# Editing a minibinder against a Hamadaea acyl-CoA thioesterase

Target, an acyl-CoA thioesterase from Hamadaea (possibly one domain of it): MTETLQYAGVIRQVVVHFDDLDPSAVVHNSRYALLLERAVSNWFSDHGYSFANGRPSSEDMVVGVREFAITYNVPIRGTGPIDVHFWIDKLGRSSAVYGFRFLSPDHTTVYAEGRRVMVKMDFATGVPVPWTEDGLALVEPLVRR

Starting binder: DPRVRPNPENGLVVSGADGRERVNLYPDPKIDPPVSVFERDPDAADEPDPYTYVGRFASVDAALAEARRLLA

All structures and binding effects described here were computed, and none were measured.

## Trial 1: R56Y

The binder's Arg56, on a strand, formed a salt bridge with Glu133 on a target helix. In summary, R56Y was a large predicted setback. No reliable bound pose emerged, perhaps because a bulky, neutral ring could not replace the charge pair.

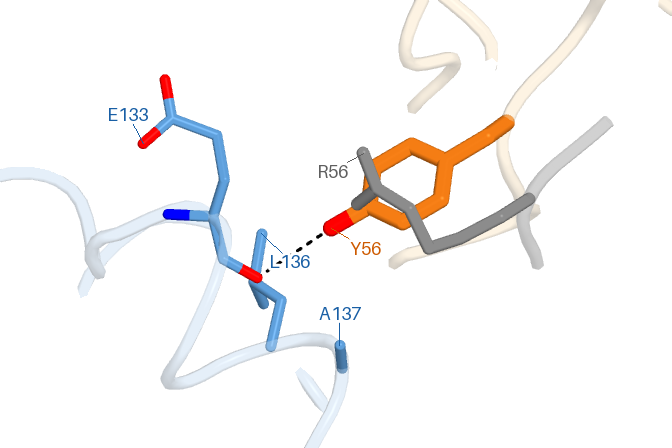
R56Y near the target's Glu133, with old side chain gray, new orange and target residues blue. Each close-up shows one of several predicted models, with close polar atoms joined by dashes; the discussion ignores those that don't recur across predictions.

## Trial 2: E9F/F38Y/Y53F

The binder's Glu9, in a loop, paired with the target's Arg93. On binder strands, Phe38 lay against the target's Gly92, Arg93 and Leu136, while Tyr53 touched Leu91 and Leu136 and hydrogen-bonded to Glu140. Relative to the best design so far, these edits greatly weakened the predicted association. The complex could not be modelled convincingly. Losing Glu9's charge or Tyr53's hydroxyl, or adding a hydroxyl at 38, could each have mattered.

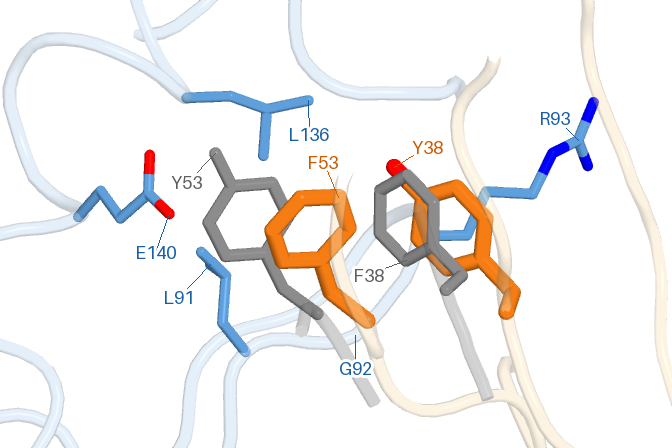
Y53F and F38Y near the target's Arg93, Leu136 and Glu140.

## Trial 3: Y26E/E47Y/Y51F

The binder's strand residues Tyr26 and Tyr51 rested on the target's Arg93, while its loop residue Glu47 had no steady partner. The variant's predicted affinity came out behind. Glu26 paired with Arg93 but sat near the target's Glu133, Tyr47 reached its Gly126 and Pro128, and Phe51 stayed on Arg93. Elsewhere, despite some new contacts, the binder's Asp49 lost hydrogen bonds to the target's Lys90 and Ser94. Those losses and repulsion from Glu133 may have outweighed the gains.

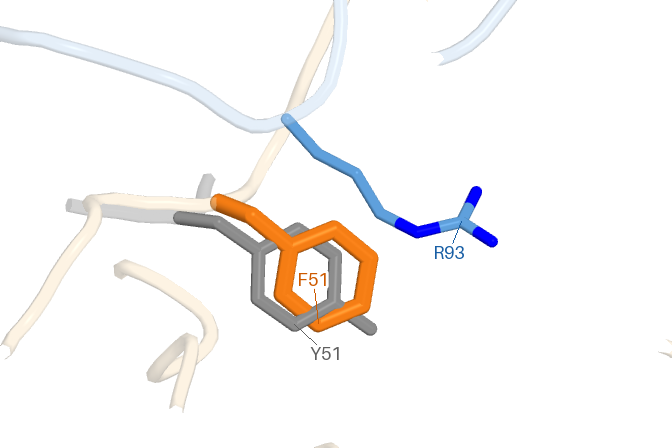
Y51F beside the target's Arg93.

## Trial 4: I31H/P48A/D49E

In binder loops, Ile31 touched the target's Glu133 and Asp134, and Pro48 its Arg66. Asp49 hydrogen-bonded to the target's Lys90, the backbone of Arg93 through Ser95, and both serine side chains. The predicted binding outlook was strongly negative, with no dependable pose. Lengthening Asp49 may have strained this network, though the edits were not separated.

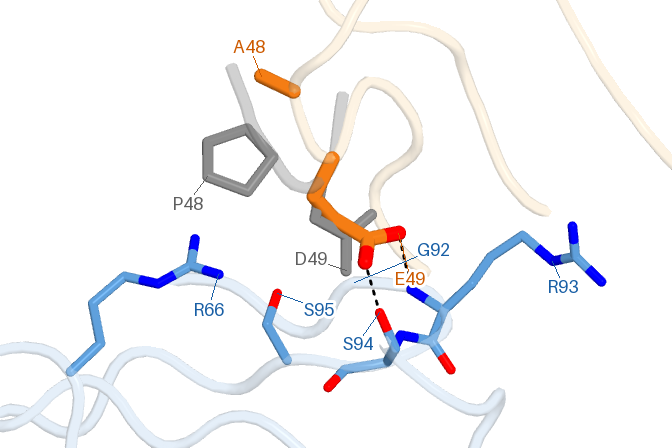
D49E and P48A near the target's Arg66 and Gly92 through Ser95.

## Trial 5: E9W/D49N

The binder's Glu9 and Asp49 both engaged the target loop carrying Arg93. Overall, E9W/D49N was a major computed setback, and the binder's placement became uncertain. Both negative charges were gone, and asparagine's amide probably suited a cluster of hydrogen-bond donors less well than a carboxylate.

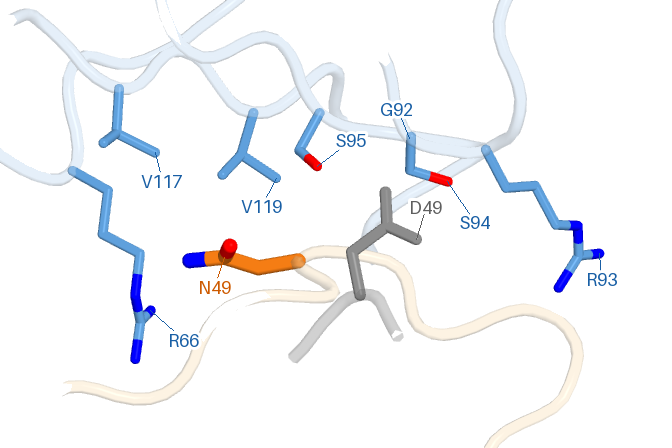
D49N near the target's Gly92 through Ser95.

## Trial 6: P48W

The binder's Pro48 touched only Arg66, on a target strand. Against the best design so far, P48W strengthened the modelled association. Trp48 kept that contact and spread over the target's Val119, Met121 and Pro128, so covering this nonpolar patch likely helped. The edit was carried forward.

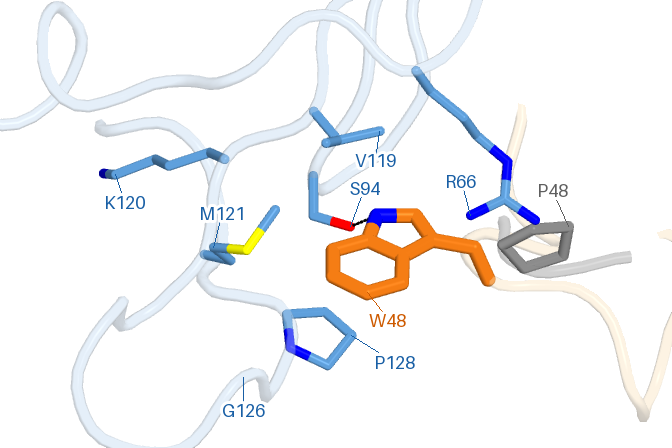
P48W near the target's Arg66, Val119, Met121 and Pro128.

## Trial 7: D49N/R56N

The binder's Asp49 held the target's Arg93–Ser95 loop, and Arg56 paired with its Glu133. Predicted affinity for the double variant came out far behind. No trustworthy pose remained, plausibly because two separate attachment points lost their charges together.

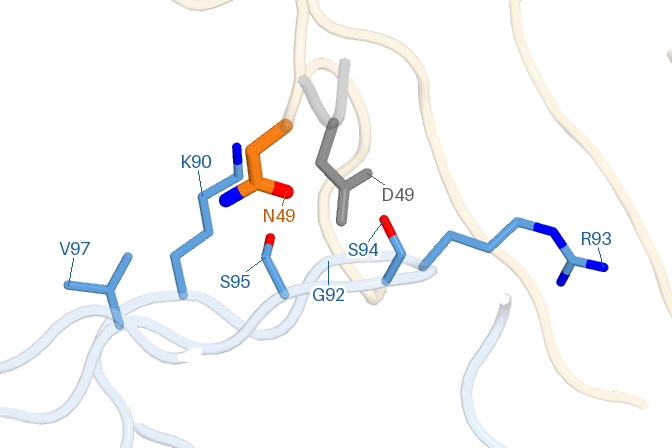
D49N, laid onto the earlier design's pose, near the target's Arg93 through Ser95.

## Trial 8: Y26R/I31V/F38M

The binder's Tyr26 packed against and hydrogen-bonded to the target's Arg93. Ile31 touched the target's Glu133 and Asp134, and Phe38 its Gly92, Arg93 and Leu136. The computed binding outlook was positive. Arg26 switched to a salt bridge with Glu133 and a hydrogen bond to the target's Trp131 backbone. Val31 and Met38 kept their predecessors' partners, and the binder's Tyr51 gained a backbone hydrogen bond to the target's Lys90. The new bonds or a better nonpolar fit may have helped, but no edit could be credited alone. All three were kept.

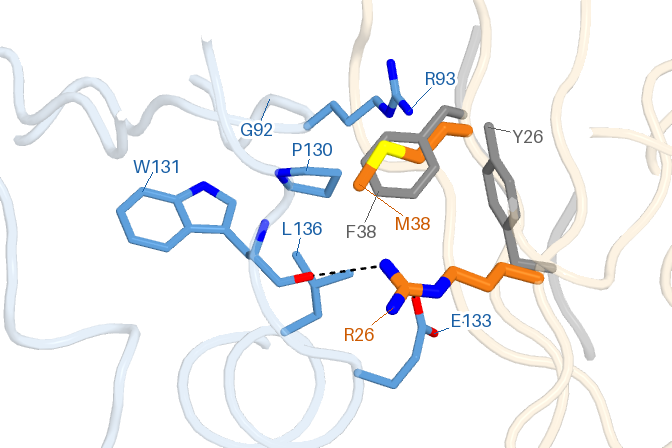
F38M and Y26R near the target's Arg93, Trp131, Glu133 and Leu136.

## Trial 9: V31I/M38R/D49E

The binder's Val31 met the target's Glu133 and Asp134, while Met38 and Asp49 both contacted its Gly92 and Arg93. In sum, this was a severe predicted setback, without a credible pose. Isoleucine had been tolerated at 31, so suspicion fell on the longer acid at 49 and the positive charge placed beside Arg93.

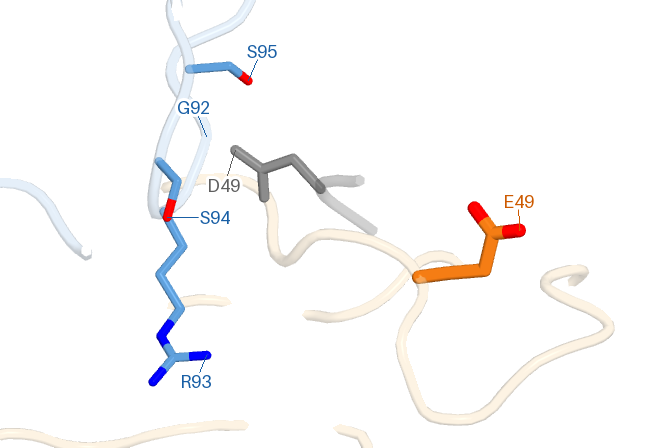
D49E, laid onto the earlier design's pose, near the target's Gly92 through Ser95.

## Trial 10: R26V/W48T

The binder's Arg26 bonded to the target's Glu133 and Trp131, and Trp48 covered the patch around its Val119. Compared with the best design so far, R26V/W48T strengthened the predicted association. Val26 simply rested against Glu133, and Thr48 only grazed the target's Arg66. The contacts did not explain the gain, but neither large side chain appeared essential. Both edits were carried forward.

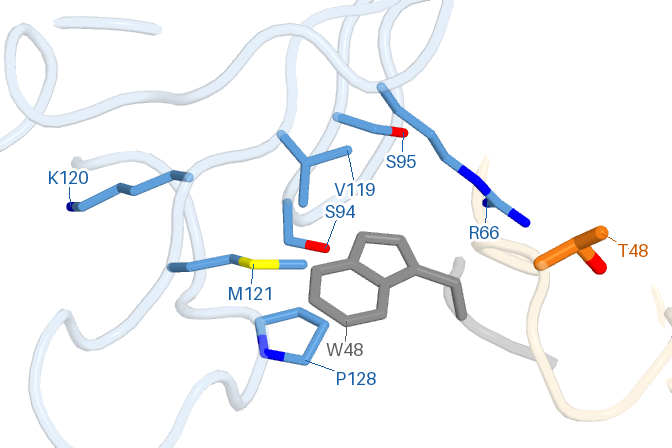
W48T near the target's Arg66, Val119, Met121 and Pro128.

## Trial 11: Y51W

The binder's Tyr51 lay on the target's Arg93 and made a backbone hydrogen bond to its Lys90. The modelled affinity of Y51W came out about even. Trp51 lost that bond but stayed on Arg93, suggesting that either ring could cover the arginine. Tyr51 was retained.

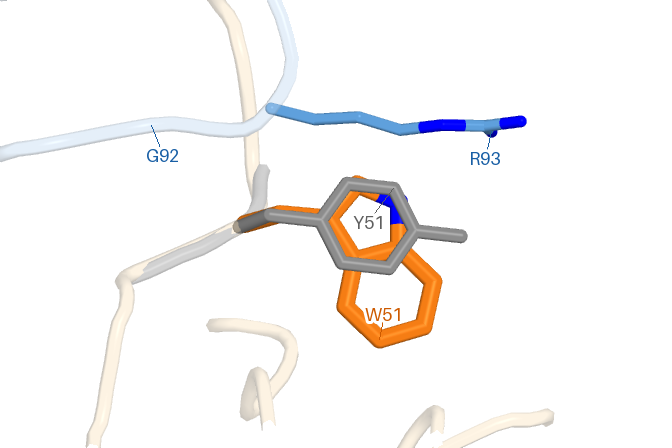
Y51W beside the target's Gly92 and Arg93.

## Trial 12: E9K/V31G/Y51A

The binder's Glu9 and Tyr51 both met the target's Arg93, and Val31 touched its Glu133 and Asp134. The predicted outlook for binding was very poor, and no pose was well defined. Charge reversal probably repelled Arg93, while glycine and alanine offered little packing surface.

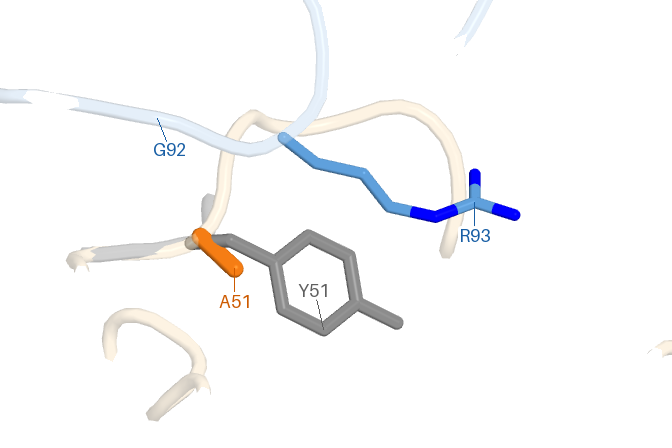
Y51A, laid onto the earlier design's pose, near the target's Gly92 and Arg93.

## Trial 13: D49L

The binder's Asp49 still bonded to the target's Arg93–Ser95 backbone and both serine side chains. Taken alone, D49L was a large predicted setback, leaving no convincing complex. Leucine is similar in size, but its side chain cannot accept hydrogen bonds, which pointed to polar bonding as this position's role.

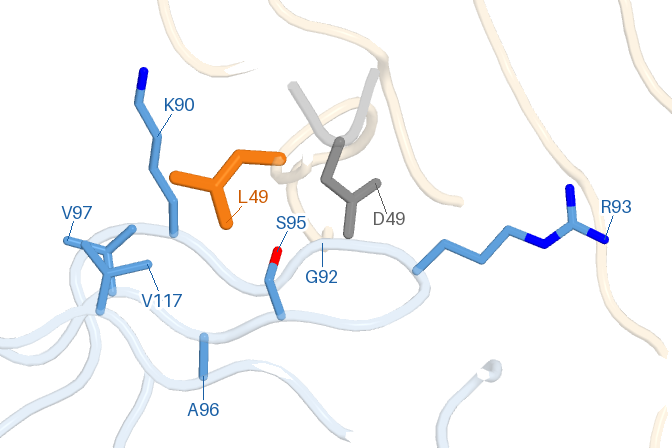
D49L near the target's Lys90, Gly92, Arg93 and Ser95.

## Trial 14: E9P/M38I/R56L

The binder's Glu9 paired with the target's Arg93, Met38 lay against its Gly92, Arg93 and Leu136, and Arg56 met its Glu133 and Ala137. Relative to the best design so far, the edits sharply weakened the computed association. No reliable pose was found. Removing both salt bridges was a plausible cause, though branching at 38 may have contributed.

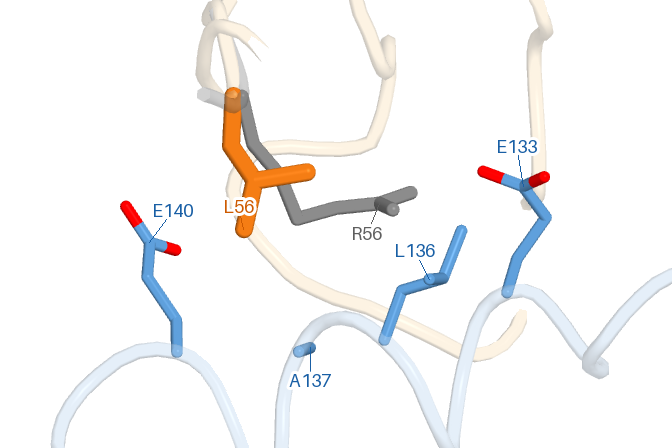
R56L, laid onto the earlier design's pose, near the target's Glu133 and Ala137.

## Trial 15: T48N/Y51R

The binder's Thr48 scarcely reached the target's Arg66, while Tyr51 covered its Arg93. Predicted affinity came out well behind, with the binder's position unresolved. Since position 48 had accepted very different residues, the likelier cause was replacing a ring with a positive charge next to Arg93.

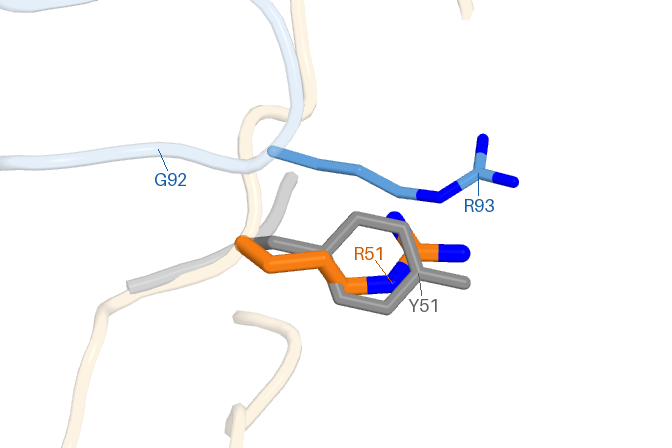
Y51R, laid onto the earlier design's pose, near the target's Gly92 and Arg93.

## Trial 16: E47Y/D49E

The binder's Glu47 brushed the target's Arg66, and Asp49 gripped its Arg93–Ser95 loop. The modelled binding outlook was negative. Tyr47 found no lasting partner. Glu49 kept most contacts but lost the bond to the Ser94 side chain, and the binder's Tyr51 lost its bond to the target's Lys90. The longer acid could apparently occupy the site, though probably with a poorer fit.

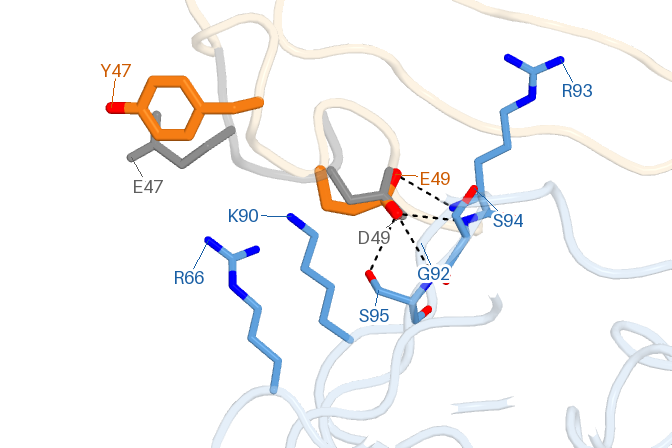
D49E and E47Y near the target's Arg66, Lys90 and Arg93 through Ser95.

## Trial 17: E47D/R56L

The binder's Glu47 lightly touched the target's Arg66, and Arg56 met its Glu133 and Ala137. On balance, E47D/R56L was a predicted setback. Asp47 gained a backbone hydrogen bond to Arg66, but Leu56 kept only Ala137, and the binder's Tyr53 lost its bond to the target's Glu140. The missing salt bridge likely mattered, although a pose survived without it.

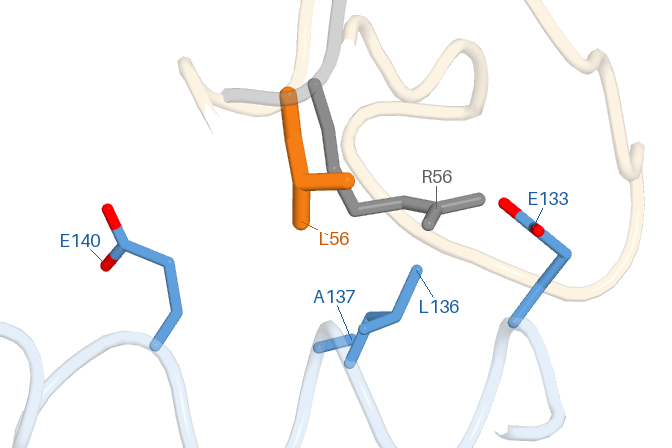
R56L near the target's Glu133 and Ala137.

## Trial 18: E9L/M38V

The binder's Glu9 formed a salt bridge with the target's Arg93, and Met38 packed against its Gly92, Arg93 and Leu136. Set against the best design so far, these edits greatly weakened the predicted association. No dependable pose emerged, perhaps reflecting the lost charge, valine's shorter reach, or both.

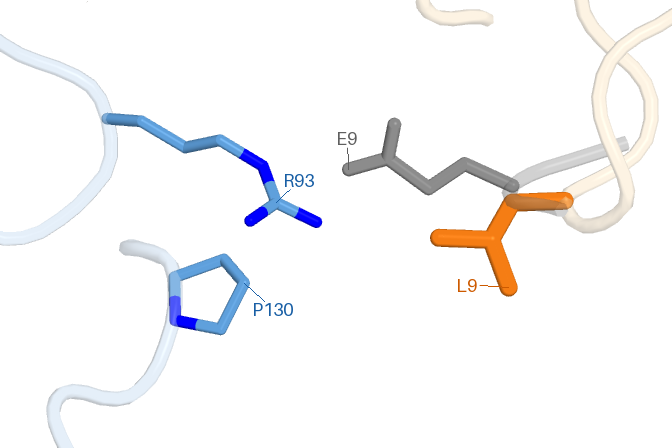
E9L, laid onto the earlier design's pose, near the target's Arg93 and Pro130.

## The final design

The best design overall came from trial 10 and carried Y26V/I31V/F38M/P48T relative to the start. It was predicted to bind far better than the starting binder, with a confidently modelled interface.

Final binder: DPRVRPNPENGLVVSGADGRERVNLVPDPKVDPPVSVMERDPDAADETDPYTYVGRFASVDAALAEARRLLA

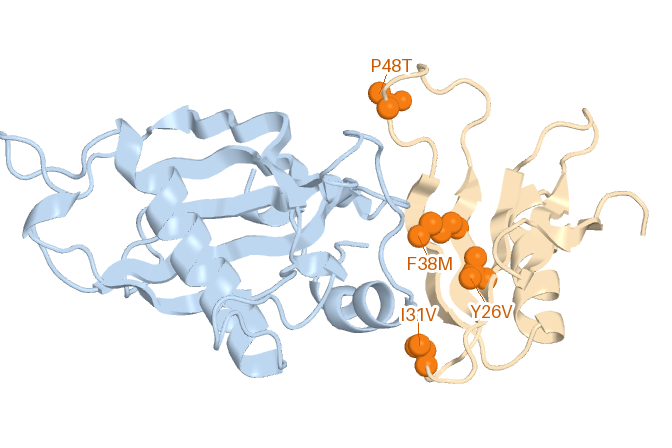
The final complex, with the target pale blue, the binder pale orange and side chains that differ from the start as orange spheres.

## What this target wants

The predictions favored a short carboxylate at binder position 49, bonding to the target's Arg93–Ser95 loop. Leucine, asparagine and glutamate appeared there only in poorer variants. They also favored two salt bridges, binder Glu9 to target Arg93 and binder Arg56 to target Glu133, although Glu9 was never edited alone.

Around Arg93, the favored binder residues were an aromatic at 51 (tyrosine or tryptophan) and methionine at 38, where phenylalanine was also tolerated. The binder's Tyr53 paired its backbone with the target's Leu91 and hydrogen-bonded to its Glu140. The binder's Val26, Asp28, Val31 and Ser36 surrounded the target's Glu133. Positions 26 and 48 accepted both large and small residues, so more contacts did not always mean better predicted binding.

The predictions argued against changing Asp49, removing either salt bridge, or placing positive charge at 9, 38 or 51 beside Arg93. Acid at 26 and branched residues at 38 also looked unfavorable, though most of these warnings rested on combined edits.